# Binder variants against Ribonuclease Y

The target is Ribonuclease Y from Methanosarcinaceae.

Target sequence: MISREKALQILKEEGCEEKVIAHCCVVSEVAVCLARKNIEAGRDVNVEFVEIGGLLHDLGRARSHGMDHAVIGAELAQKYNLDDAILKIIKKHIGAGLTPEEANYFGLPADDYMPRTWEEKIVAHADNIVKGDEVISLKKRLKILKERGVDKESRKRVKELAHEVDFETSDEMDDRIKDKSPVFIKK

Starting binder: QATKEDLFDTIKRYMGGVDFIEDPDGNLVKVTDDGVIIRDKKGKEPFKPLKDLSKKDLQVVLGLFFYN

Folding the sequences together gives this model.
Amino acid sequence: MISREKALQILKEEGCEEKVIAHCCVVSEVAVCLARKNIEAGRDVNVEFVEIGGLLHDLGRARSHGMDHAVIGAELAQKYNLDDAILKIIKKHIGAGLTPEEANYFGLPADDYMPRTWEEKIVAHADNIVKGDEVISLKKRLKILKERGVDKESRKRVKELAHEVDFETSDEMDDRIKDKSPVFIKK
Amino acid sequence: QATKEDLFDTIKRYMGGVDFIEDPDGNLVKVTDDGVIIRDKKGKEPFKPLKDLSKKDLQVVLGLFFYN
Repeated sequence: MISREKALQILKEEGCEEKVIAHCCVVSEVAVCLARKNIEAGRDVNVEFVEIGGLLHDLGRARSHGMDHAVIGAELAQKYNLDDAILKIIKKHIGAGLTPEEANYFGLPADDYMPRTWEEKIVAHADNIVKGDEVISLKKRLKILKERGVDKESRKRVKELAHEVDFETSDEMDDRIKDKSPVFIKK
Repeated sequence: QATKEDLFDTIKRYMGGVDFIEDPDGNLVKVTDDGVIIRDKKGKEPFKPLKDLSKKDLQVVLGLFFYN
């Protein structure tokens, strides 16, 4: 397993902008917190895959900000001999995943873009509740998606994913990040 | 497999009723029936018709719906 420092170096070496790197760090921190709570709930979660997958999830933004950034990120990550579980976290992180029909409409290669493991689900959800380098509520994310015109079924999947892996309300998430509480800082 | 026209039709389906979406650089992007308007921070709104857009350009516009 590569270190956090090596993962950050990969982002820099591939040419990710500083704002993308900052976003990835926040997503990783949120995802690790969610992973630990999912473990407390009795789920088998690999925290190291969640941490590194969270850091690298937007690696593909070194090349593209389009719908293909997840695929490109997984391809770039292959050069570093990462565990396949991390590659799948990167590939499957958009929204609550993409159905085969959506992937086809978006011009992506035929593949499985649906999160299935706890690690994949946790990173995808963590990404949904981070805007730039700030944690936002699920309510705010769903409102943003609706205002952008994202369809009702996609928004429903985002909501269902959140309820599956995040046991706290949107207001409690805001407090966790803005409070000096170590909930998101503890490892 | 998706053509440029297929991607543009998909974008129009998502942009129905939406005025502008912000891109990562702070520009505002609007999809019209036949192209894209990009309002930069200086208020300029150049129009790019579909014939002047690549499939990659359209995939970037689609990505705006999910940009975090």

Structures and effects on binding are all computational predictions, not measurements.

## The hydrophobic patch around target F106

The first variant combines Y14L and F66L, and predicted binding is weaker than for the start, which remains the running best. Binder Y14 and F66 originally both lie against target F106 and V150, with F66 also reaching M67 and I94. Leucine may cover this surface less fully than a ring, but the variant cannot be placed reliably.

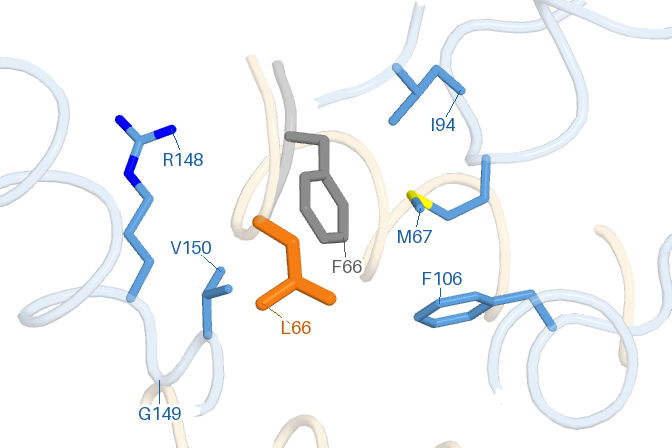
F66L near target M67, I94, F106 and V150, with the old side chain gray, the new one orange and target residues blue. Dashes in these pictures mark polar contacts in a single prediction; the text counts only contacts that most of the models share.

With I11A and Y14F, predicted affinity is much higher, making this the running best. Binder position 11 has no steady target contact either way. Without its hydroxyl, residue 14 loses a hydrogen bond to target D151 but stays against it, trading F106 and V150 for Y105. Binder T10 also gains packing and a hydrogen bond with Y105. These contacts may outweigh the loss of binder K56's bonds to target S64 and D68, though neither replacement is tested alone.

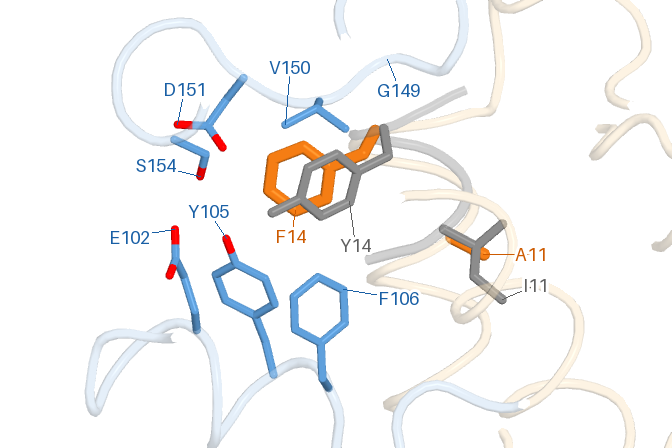
Y14F and I11A, shown with target Y105, F106, V150 and D151.

Next come P46T and F65A, which give stronger predicted binding and are carried forward. Binder residue 46 makes no lasting contact. The F65 ring covers target F106, R148, G149 and V150, whereas alanine only grazes L145, R148 and V150. The contacts do not explain the gain.

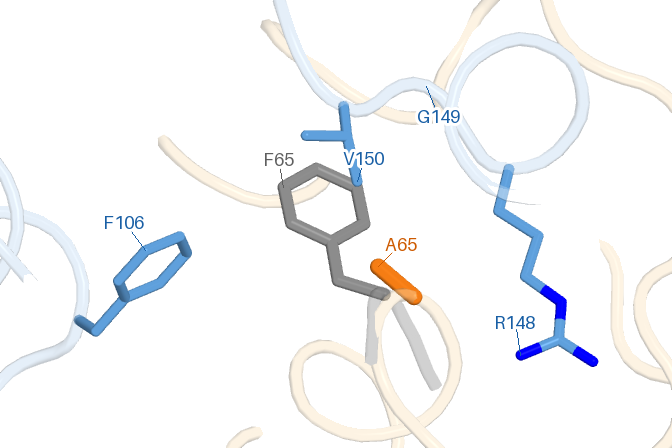
F65A beside target F106, R148, G149 and V150.

## The binder's tail and second helix

Pairing N27Y with Y67P lowers predicted affinity relative to the running best. Binder position 27 stays out of steady contact. Proline at 67 gives up packing on target R61 and a backbone hydrogen bond to R148, and binder N68 loses its bonds to target D127. The rigid residue probably redirects the tail, and new contacts with target R141 and I144 seem not to compensate.

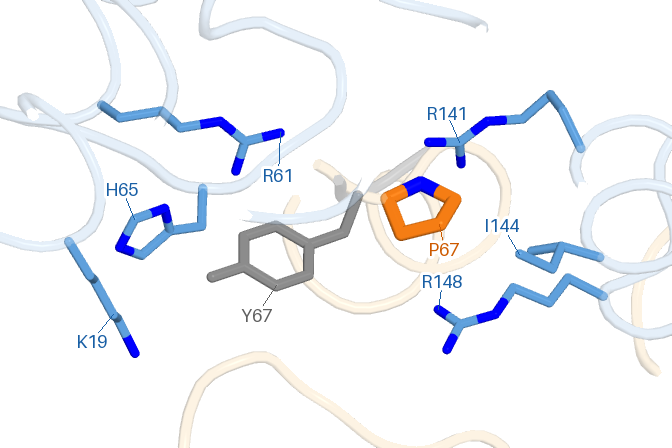
Y67P among target R61, R141, I144 and R148.

R13Y and K56N leave predicted binding about the same and are not kept. Binder residue 13 loses a faint contact with target Y105, while residue 56 brushes target S64 instead of R63. Neither positive charge appears to contribute much.

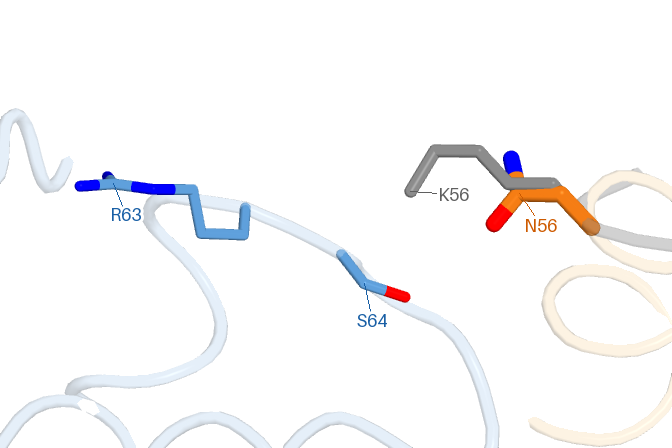
K56N near target R63 and S64.

For G63A with A65L, predicted binding is much weaker, and no reliable pose emerges. In the running best, binder G63 sits close to target H65, G66 and M67, where even a methyl group might crowd the backbone. The branched leucine at 65 could also be responsible.

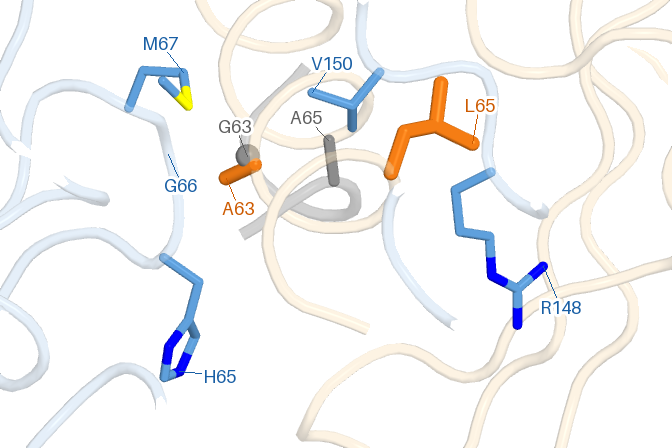
G63A and A65L with target H65, G66, M67, R148 and V150.

The variant carrying L64K and F66I has much lower predicted affinity, and its placement is uncertain. Binder F66 normally nestles among target M67, I94, G95, L145 and V150, a pocket that the shorter, β-branched isoleucine may fill poorly. Binder L64 bonds through its backbone to target R148, so lysine might also bring like charges together.

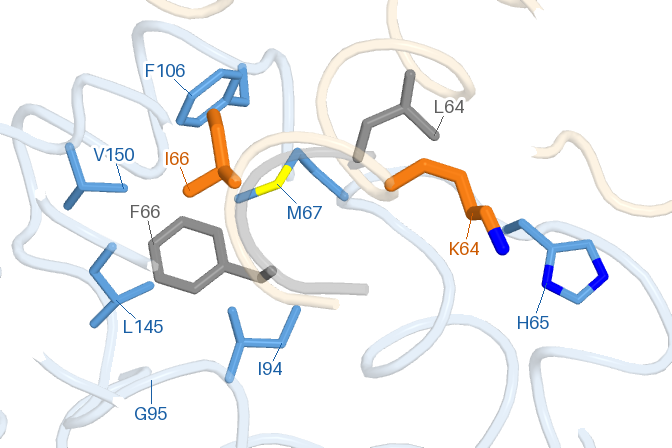
F66I and L64K with target H65, M67, I94, L145 and V150.

Q59L together with N68Q makes predicted binding much weaker. Leucine cannot form binder Q59's side-chain hydrogen bonds to the target backbone at M67, D68 and F106. Glutamine, one carbon longer than binder N68, exchanges bonds to target D127, R141 and G132 for a backbone bond to K131. The pose shifts and binder T10 leaves target Y105, suggesting that one or both original amides hold the binder in register.

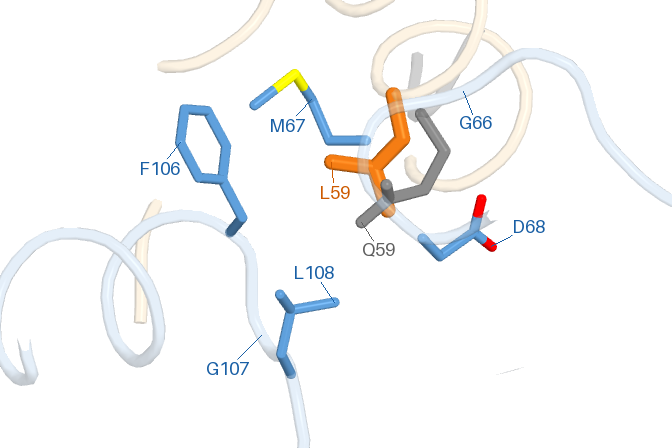
Q59L beside target M67, D68, F106 and G107.

## The surface around target R148 and V150

With I21V and L64F, predicted affinity is far lower, and the complex cannot be modelled confidently. Binder I21 and L64 both engage target R148 in the running best, by packing and a backbone hydrogen bond respectively. Shortening one and enlarging the other may unsettle that arginine.

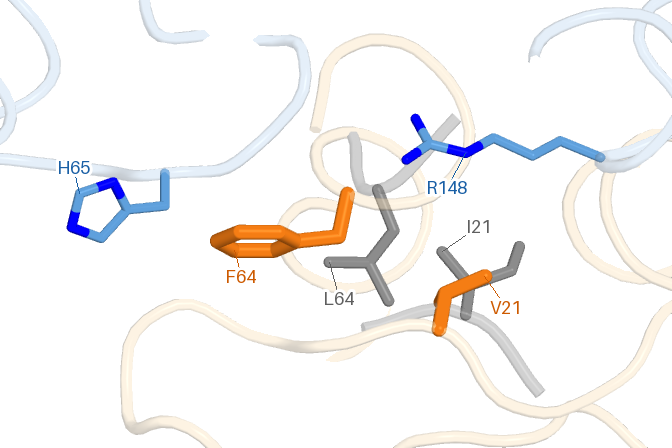
L64F and I21V near target H65 and R148.

K48R and A65M yield stronger predicted binding, and this variant becomes the running best. Binder residue 48 has no stable contact in either form. At 65, alanine's glancing contacts give way to methionine packing against target F106 and V150. A flexible, nonpolar chain plausibly suits this patch, although K48R may contribute indirectly.

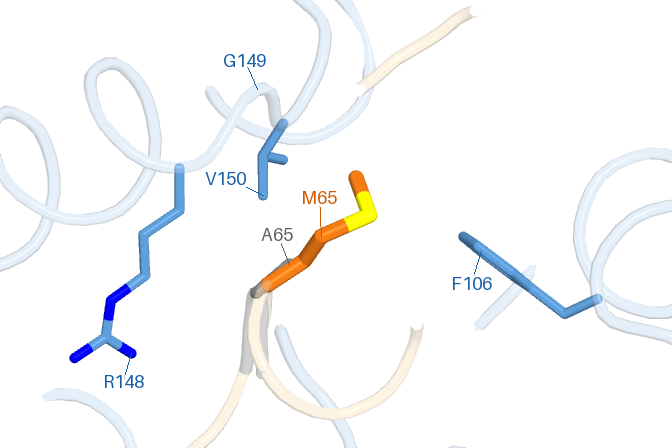
A65M with target F106, R148, G149 and V150.

Combining G63Y and F66Q gives much weaker predicted binding, with no dependable pose. Tyrosine adds bulk where the binder's glycine approaches target H65, G66 and M67, and glutamine offers a polar amide to the hydrophobic pocket around target I94. Either could disrupt the interface.

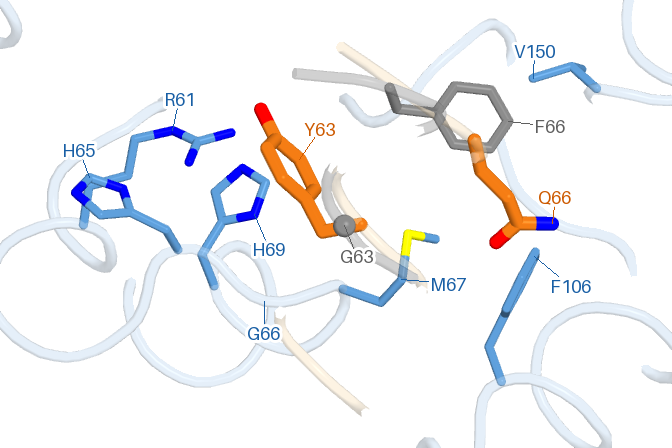
F66Q and G63Y laid onto the earlier design's pose, with target H65, G66, M67, F106 and V150.

After V18A and K56E, predicted affinity is essentially unchanged, so the running best stands. Binder V18 rests on target R148, while alanine just skims E147 and R148. Residue 56 loses its slight contact with target R63. Tolerance of a charge reversal again suggests that 56 is peripheral.

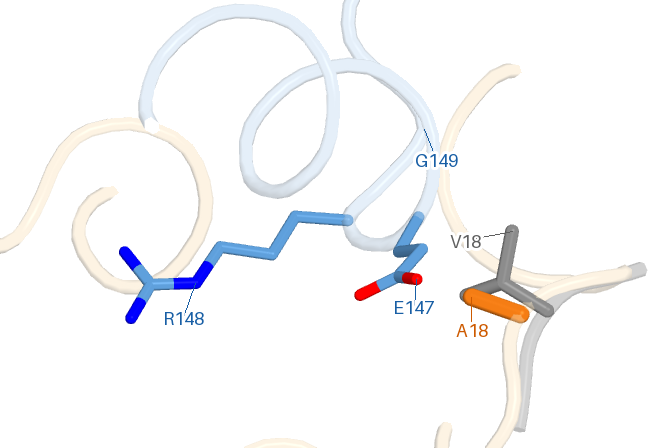
V18A near target E147, R148 and G149.

## Both binder helices against target Y105 and F106

F14Y with Y67R also leaves predicted binding about level, and neither is retained. Binder Y14 packs against target F106 instead of Y105, still touching D151. Binder R67 keeps the backbone bond to target R148 but loses R61 and puts a positive charge near R148. Unless the replacements offset each other, both are tolerated, which cautions against crediting the earlier gain to Y14F alone.

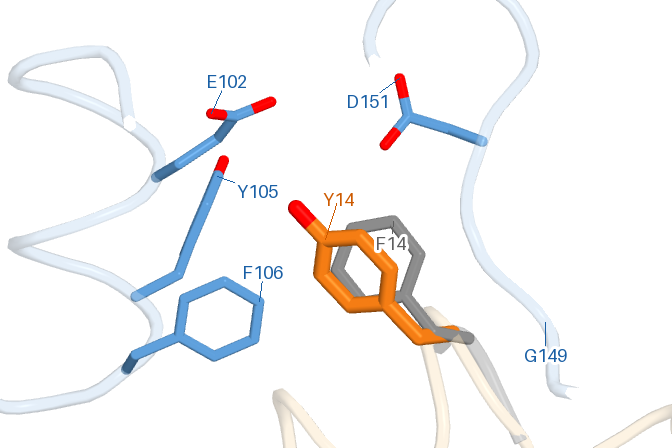
F14Y beside target Y105, F106 and D151.

When Q59H accompanies M65W, predicted affinity is much lower. Histidine keeps the hydrogen bond to the backbone of target F106 but loses glutamine's side-chain bonds to M67 and D68. Tryptophan adds contacts with target R148 and G149. The lost bonds may matter more than these additions, or the large ring may itself fit awkwardly.

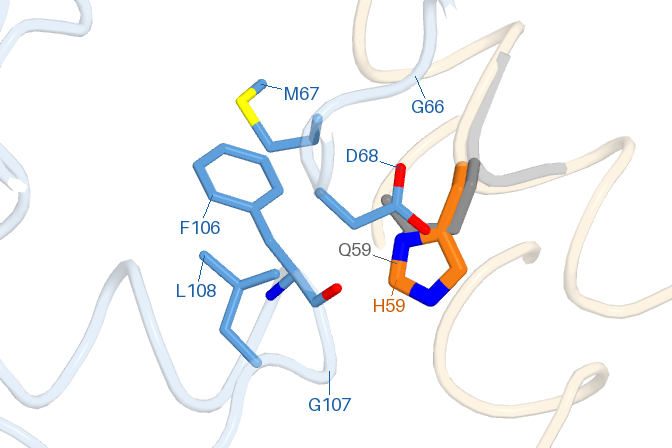
Q59H with target M67, D68, F106 and G107.

F14S and V18W make predicted binding far weaker. Serine gives up the binder ring's packing against target Y105 and D151 and scarcely reaches G149, while tryptophan loses valine's contact with target R148. Since the variant with alanine at 18 holds level, the missing ring at 14 is the likelier cause, though tryptophan's bulk may also count.

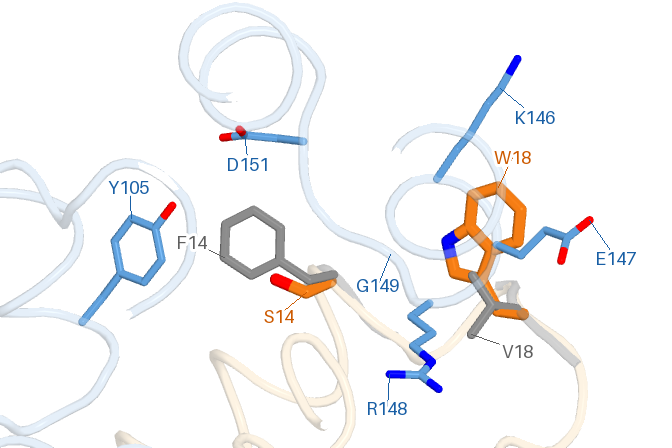
F14S and V18W with target Y105, R148, G149 and D151.

For L64Q plus M65V, predicted affinity is much lower. Binder residue 64 retains its backbone bond to target R148, but valine at 65 meets R148 and V150 instead of F106 and V150. Binder F14 moves from target Y105 and D151 to F106. Valine's short reach and poor helix propensity, or the loss of a nonpolar leucine, may underlie this rearrangement.

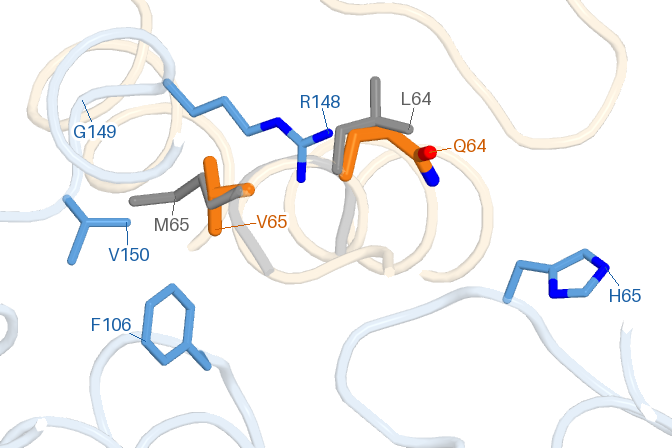
M65V and L64Q with target H65, F106, R148 and V150.

T10L paired with L64D gives much weaker predicted binding and no trustworthy placement. Binder T10 lies against target Y105 and F106 and hydrogen-bonds to the Y105 backbone, which a leucine side chain cannot do. Aspartate at 64 may additionally destabilize the binder's second helix.

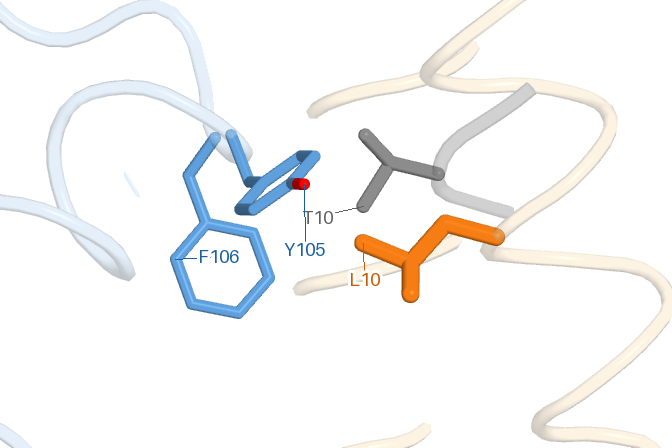
T10L beside target Y105 and F106.

## The whole interface

The best design overall carries I11A, Y14F, P46T, K48R and F65M, and its predicted binding is much stronger than that of the start.

Final binder: QATKEDLFDTAKRFMGGVDFIEDPDGNLVKVTDDGVIIRDKKGKETFRPLKDLSKKDLQVVLGLMFYN

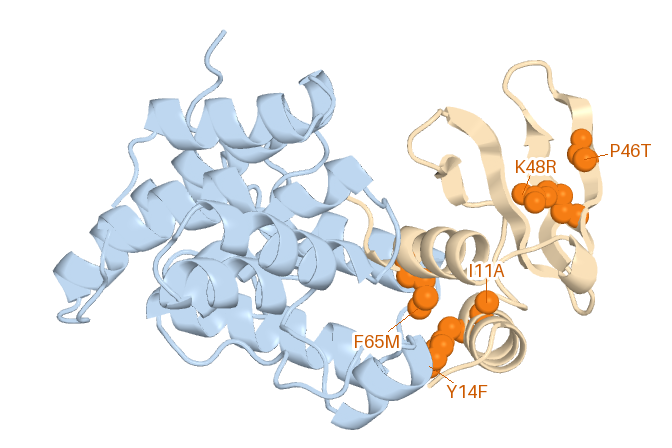
The final complex, with the target pale blue, the binder pale orange and side chains that differ from the start as orange spheres.

The predictions favor a hydrophobic center: binder F66 in the pocket formed by target M67, I94, F106, L145 and V150, a flexible methionine at 65, and binder L7 and L62 against target F106. On the first helix they favor an aromatic ring at 14 and a small hydrogen-bonding threonine at 10, near target Y105.

Around that center, they favor amides of the existing length: binder Q59 for the target backbone at M67, D68 and F106, and binder N68 for target D127, G132 and R141. Glycine at 63 and leucine at 64 appear worth keeping, although the latter's backbone contact does not explain its side-chain preference. Binder positions 13 and 56 look permissive.

The predictions disfavor smaller or polar substitutes for F66, nonaromatic residues at 14, added bulk at 63 and proline at 67. Because every variant changes two residues, each of these preferences remains an inference.